# Mutating a minibinder against NusB

Our target is the transcription antitermination protein NusB from Bacillota.

Target sequence: MSRRSAREAVFKLVFEYLFYGEKNETTLEILKTDGSLTADDKAYIDRIYNGVADNFSELKSMVAKYAVGYDADRIYKPDLTALVIAAYELKYETEIPPAVVAASAVELVKRYSDEKSFSFVNGILSTLIKETNRG

Starting binder: MIISEYKDPGIKGGYAIFMRKGKYTAPVYLQKKKTIEEKKEIVSSSDKKEAEKLIKAAAEELAKELQ

Every structure and binding effect here is computed, not measured.

## M19I

Predicted binding after M19I is worse than that of the starting design, which remains our reference, the best design so far. On strand 2, M19 rests against target T26 and makes a backbone hydrogen bond to target N24. Isoleucine yields no reliable pose; perhaps its branching crowds that close approach.

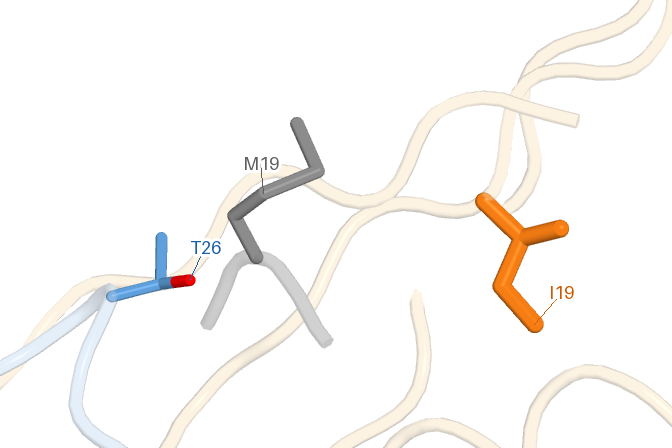
M19I overlaid on the reference pose near target T26, with the old side chain gray, the new one orange and target residues blue. Here and below, any dashes link polar atoms that lie close in one sampled model; only those that persist from model to model count as bonds in the text.

## F18Y and I36V

The F18Y, I36V candidate is predicted to bind more avidly than the reference, and we keep both mutations. Tyrosine preserves the phenylalanine's contacts with target F15 and E16, reaches T27, and hydrogen bonds to the target backbone at K12 and E16. On strand 4, valine touches target Y70 and R74, as isoleucine does. The hydroxyl plausibly helps, but neither mutation is tested alone.

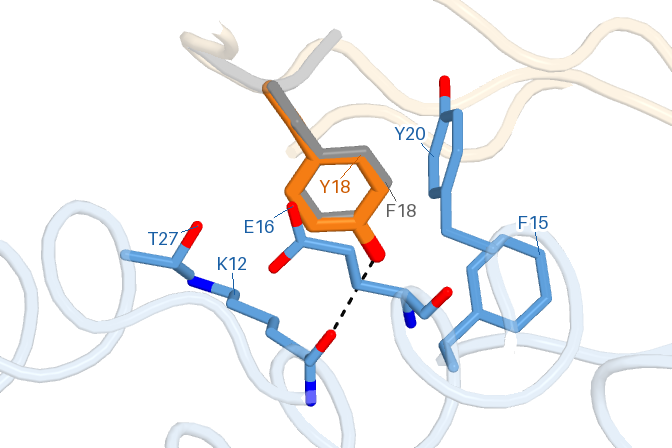
F18Y among target K12, F15, E16 and T27.

## E38Q

E38Q seems to enhance predicted affinity, and joins the reference. This strand 4 residue trades a salt bridge with target K77 for a hydrogen bond to the backbone of target D73. An amide can donate to a backbone carbonyl where a carboxylate cannot, which may explain the gain.

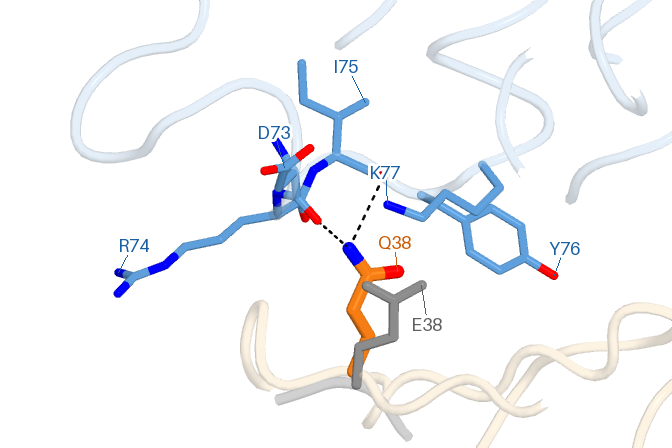
E38Q beside target residues D73 through K77.

## K12S and Q31R

The computed effect of K12S with Q31R is neutral for binding, so the reference stands. In a binder loop, serine replaces lysine's salt bridge to target D114 with a hydrogen bond. On strand 3, arginine keeps glutamine's contact with target Y76, adding salt bridges to D79 and D114 and a hydrogen bond to S117. Losses elsewhere, including binder Q38's hydrogen bond, may offset these gains.

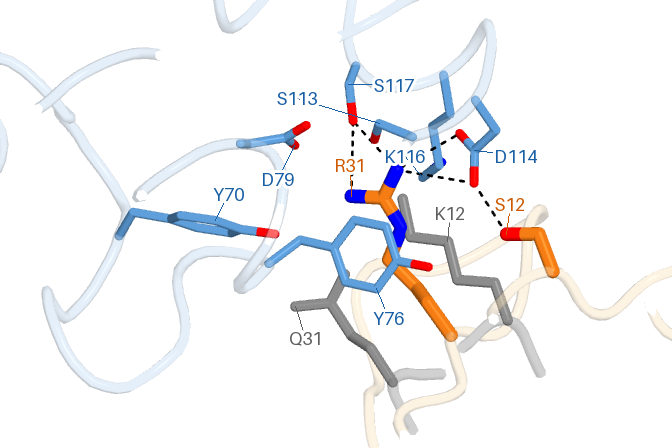
Q31R and K12S near target Y76, D79, D114 and S117.

## K12S

With only K12S in place, the target is expected to be engaged worse than by the reference, so we drop this candidate. Serine still touches target Y76 but loses D114. Comparison with the previous candidate suggests that binder R31 can compensate for the missing charge.

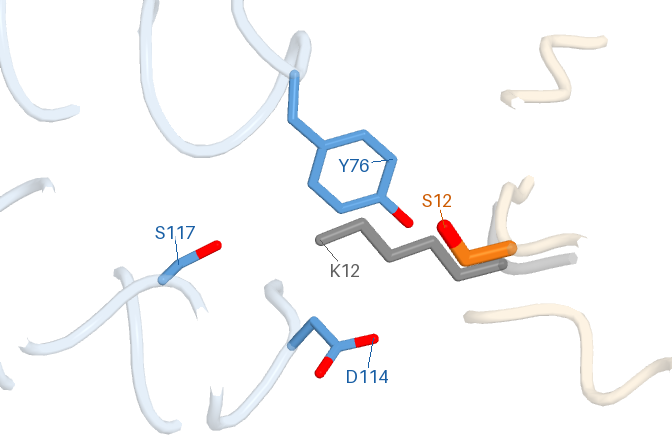
K12S near target Y76, D114 and S117.

## I3N and Y18R

Predicted binding after I3N and Y18R is far worse than the reference's, and we keep neither. Binder I3, on strand 1, has no stable target contact at this stage, whereas Y18 supplies both packing and hydrogen bonds. Losing the tyrosine is a reasonable suspect, but without a dependable pose or separate tests we cannot assign blame.

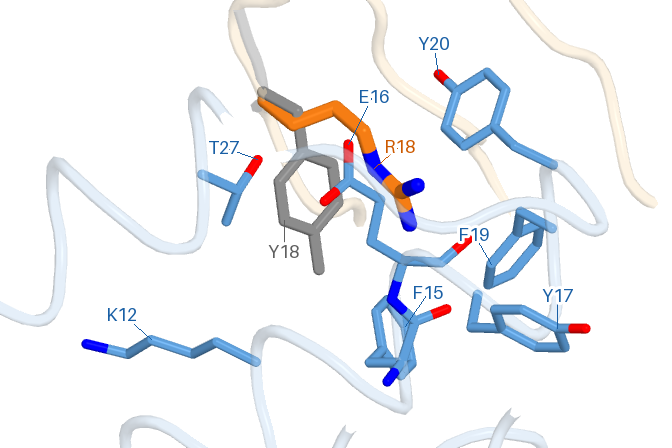
Y18R overlaid on the reference pose near target K12, F15, E16 and T27.

## K12M and R20E

The K12M, R20E candidate is expected to bind far less avidly than the reference, and is discarded. In the reference, binder K12 pairs with target D114, and R20, on strand 2, with target E16 and E22. The new pose is uncertain, but removing one positive charge and reversing another probably suits these acidic patches poorly.

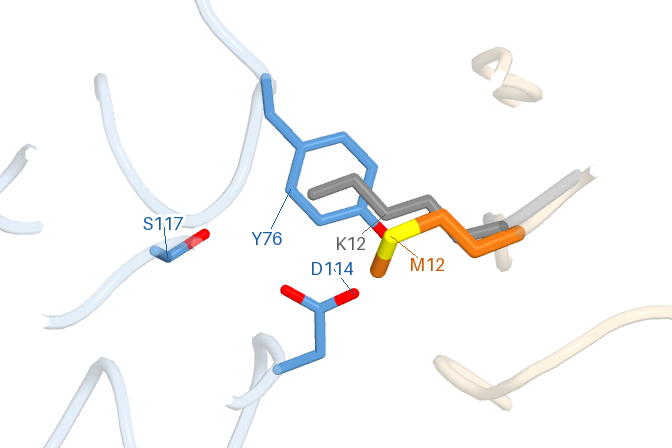
K12M overlaid on the reference pose near target Y76 and D114.

## Y18W

Y18W seems to diminish predicted affinity sharply, so tyrosine stays. No trustworthy pose emerges, yet this single mutation suggests that being aromatic is not enough. Tryptophan is bulkier and lacks tyrosine's hydroxyl for bonding to the target backbone at K12 and E16.

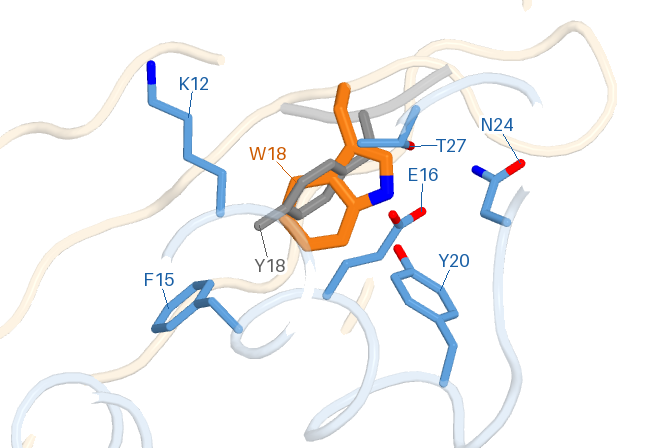
Y18W overlaid on the reference pose near target K12, F15, E16 and T27.

## K12L and Y18Q

The modelled effect of K12L with Y18Q is strongly unfavorable for binding, and we retain neither. Leucine cannot form a salt bridge with target D114, and glutamine has no ring to lay against target F15. Either loss could matter; the candidate cannot be placed reliably.

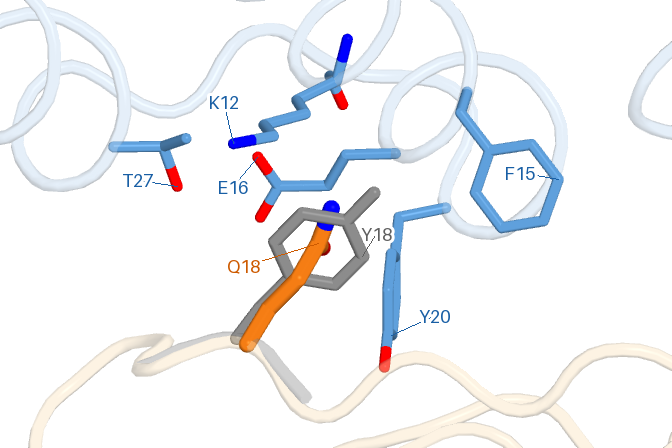
Y18Q overlaid on the reference pose near target K12, F15, E16 and T27.

## K12S, Q31R and I55A

With K12S, Q31R and I55A in place, the target is predicted to be engaged better than by the reference, and all three carry forward. Again, S12 hydrogen bonds to target D114 while R31 bridges target D79 and D114. Binder K21 also gains a salt bridge to target E22. Only I55A separates this from the earlier neutral pair, yet neither residue at this helix position steadily touches NusB, so its contribution is presumably indirect.

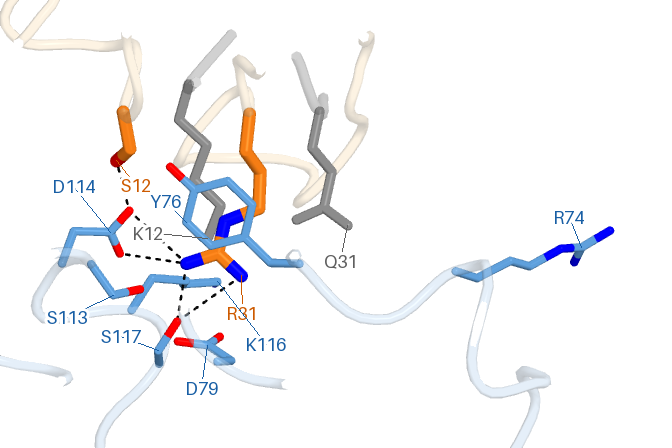
Q31R and K12S among target Y76, D79, D114 and S117.

## E5K and K40E

Computed binding after E5K and K40E is better than the reference's, so we adopt both. On strand 4, a lysine facing the like charge of target K77 becomes a glutamate that forms a salt bridge with it. On strand 1, position 5, previously without a steady partner, now hydrogen bonds to the backbone of target R111 and touches Y112. Both may contribute, even as binder Y18 loses some contacts.

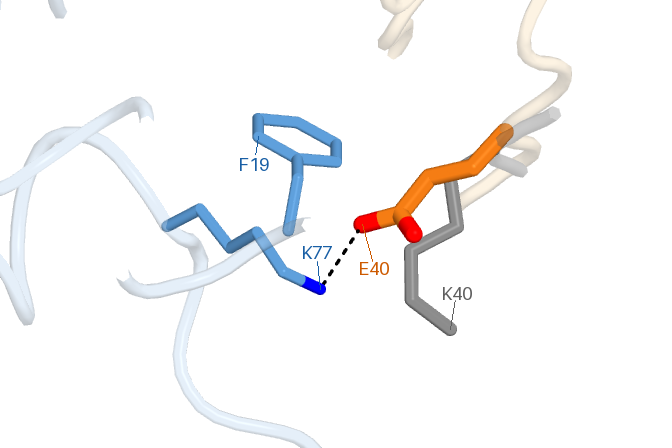
K40E beside target F19 and K77.

## A51V

The A51V candidate is predicted to bind more avidly than the reference, and replaces it. Neither alanine nor valine at this helix position makes lasting contact with NusB, although binder I3 now touches target K12. Valine might improve the binder's internal packing, but the contacts do not settle the cause.

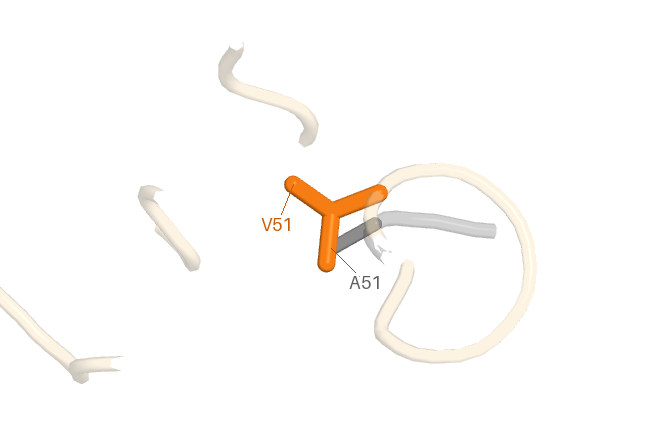
A51V, with no target residue close enough to draw.

## M1T, R20Y and P27Y

Together, M1T, R20Y and P27Y seem to diminish predicted affinity, and we leave them behind. Threonine exchanges methionine's contacts with target T27, I30 and L31 for target K12. Tyrosine at binder position 20 hydrogen bonds to target E22 but forfeits arginine's salt bridges. On strand 3, Y27 adds contacts with target F15 and K77, while binder Y29 loses target F19. The losses apparently outweigh the gains, though no mutation is isolated.

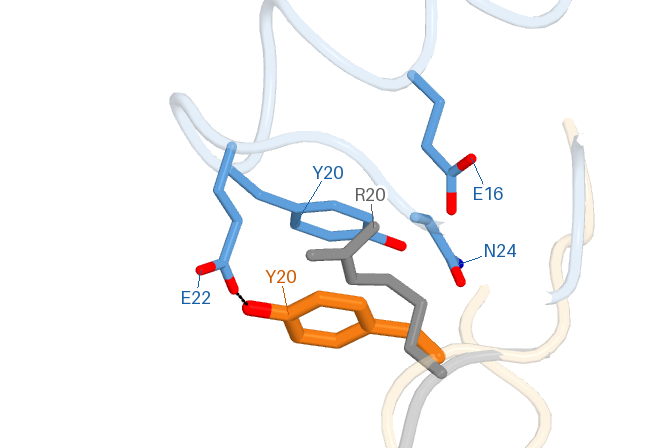
Binder R20Y among target E16, Y20, E22 and N24.

## P27V

The predicted effect of P27V is strongly unfavorable for binding, so proline remains. Valine keeps the contact with target F19 and adds F15, but binder Y29 loses F19 and binder T25 loses its hydrogen bond to target Y20. Both losses also occur in the candidate carrying P27Y, suggesting that proline helps position its neighbors.

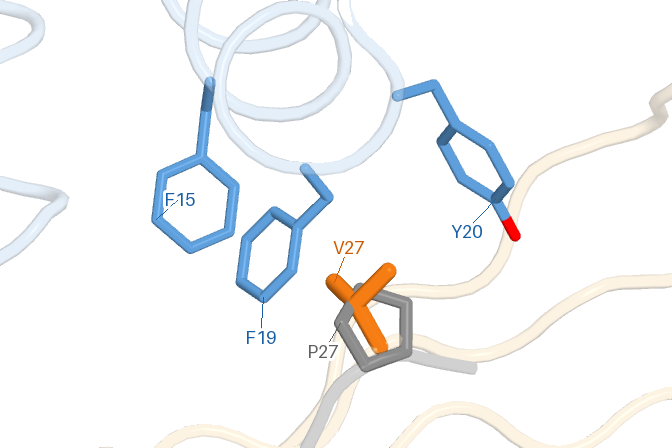
P27V beside target F15, F19 and Y20.

## M19I on the current reference

With M19I in place, the target is expected to be engaged far worse than by the reference, and we keep methionine. Once more there is no credible pose. The intervening mutations apparently do not make isoleucine acceptable beside target N24 and T26.

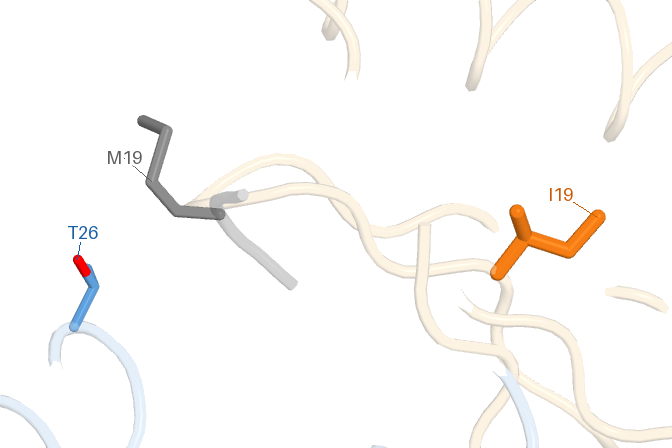
M19I overlaid on the reference pose near target T26.

## K33N and K34Y

Modelled binding after K33N and K34Y is far worse than the reference's, so both loop lysines stay. Binder K33 lies against target D114 and forms a salt bridge with E115; K34 has no consistent partner. Losing positive charge near this acidic patch may be responsible, though the pose is unresolved.

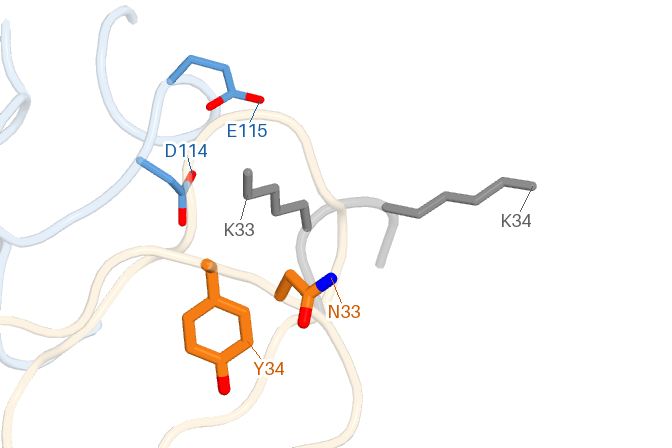
K33N and K34Y overlaid on the reference pose near target D114 and E115.

## S12T and M19I

The S12T, M19I candidate is predicted to bind far less avidly than the reference, and is set aside. Binder S12 hydrogen bonds to target Y76 and D114, but without a reliable pose we cannot say whether threonine does. Since M19I alone already fares very poorly, we learn little about S12T.

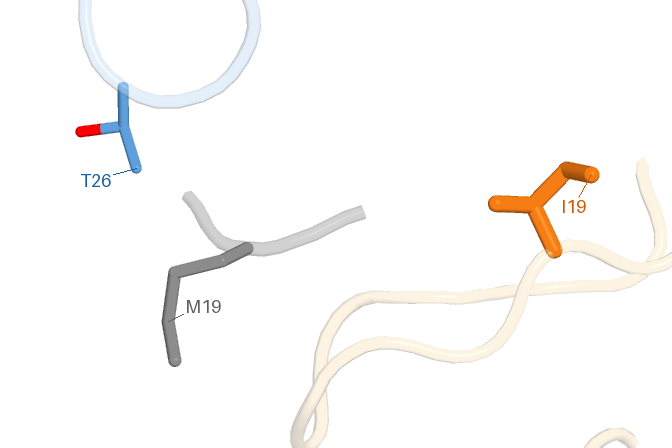
M19I superimposed on the reference pose beside target T26.

## P9D

P9D seems to leave predicted affinity intact, and the reference is unchanged. Neither residue at this loop position holds a target contact. Elsewhere, binder A16 gains target F15 while I3 loses target K12, possibly an even trade.

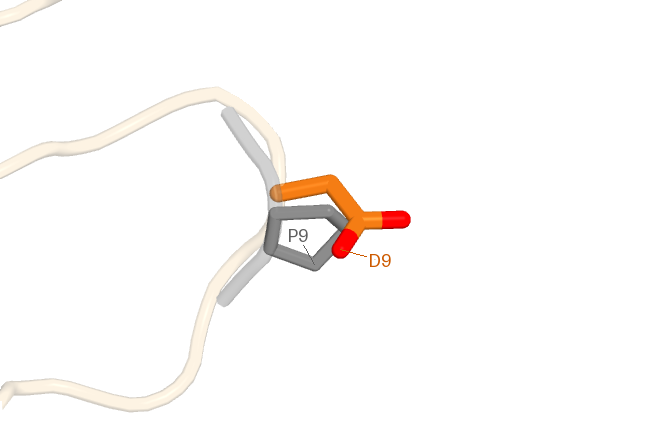
P9D, with no target residue close enough to draw.

## What the predictions favor

The best design is the reference established with A51V, which also carries E5K, K12S, F18Y, Q31R, I36V, E38Q, K40E and I55A. Its interface is confidently modelled, and its predicted binding is far better than the starting design's.

Final binder: MIISKYKDPGISGGYAIYMRKGKYTAPVYLRKKKTVEQKEEIVSSSDKKEVEKLAKAAAEELAKELQ

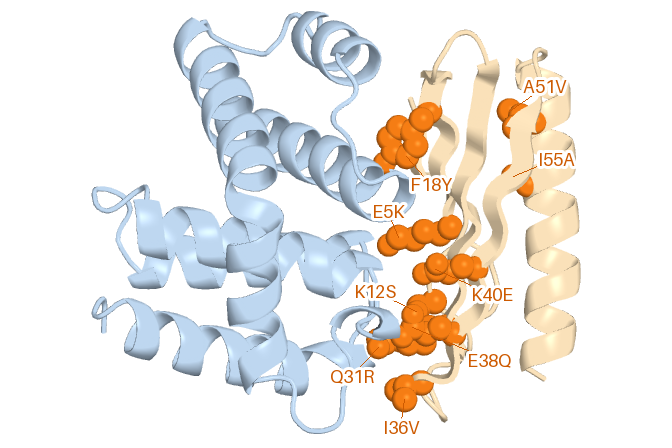
The final complex, with the target pale blue, the binder pale orange and side chains that differ from the start as orange spheres.

Against NusB's aromatic surface, formed by F15, F19, Y20 and Y76, the predictions favor ring and nonpolar side chains: binder P27, Y29 and I42. On strand 2, they favor tyrosine at 18, which bonds to the target backbone, and unbranched methionine at 19.

They also favor complementary charges: binder R20 and K21 at the target's E16 and E22 patch, R31 at target D79 and D114, K33 at target E115, and E40 opposite target K77. Binder K5 and Q38 hydrogen bonds reach the target backbone, while serine at 12 is favored in company with R31 and A55. Away from the interface, valine is preferred at 51.

The predictions argue against replacing binder Y18 or P27, placing isoleucine at 19, or removing positive charge beside the target's acidic patches without supplying it from another position.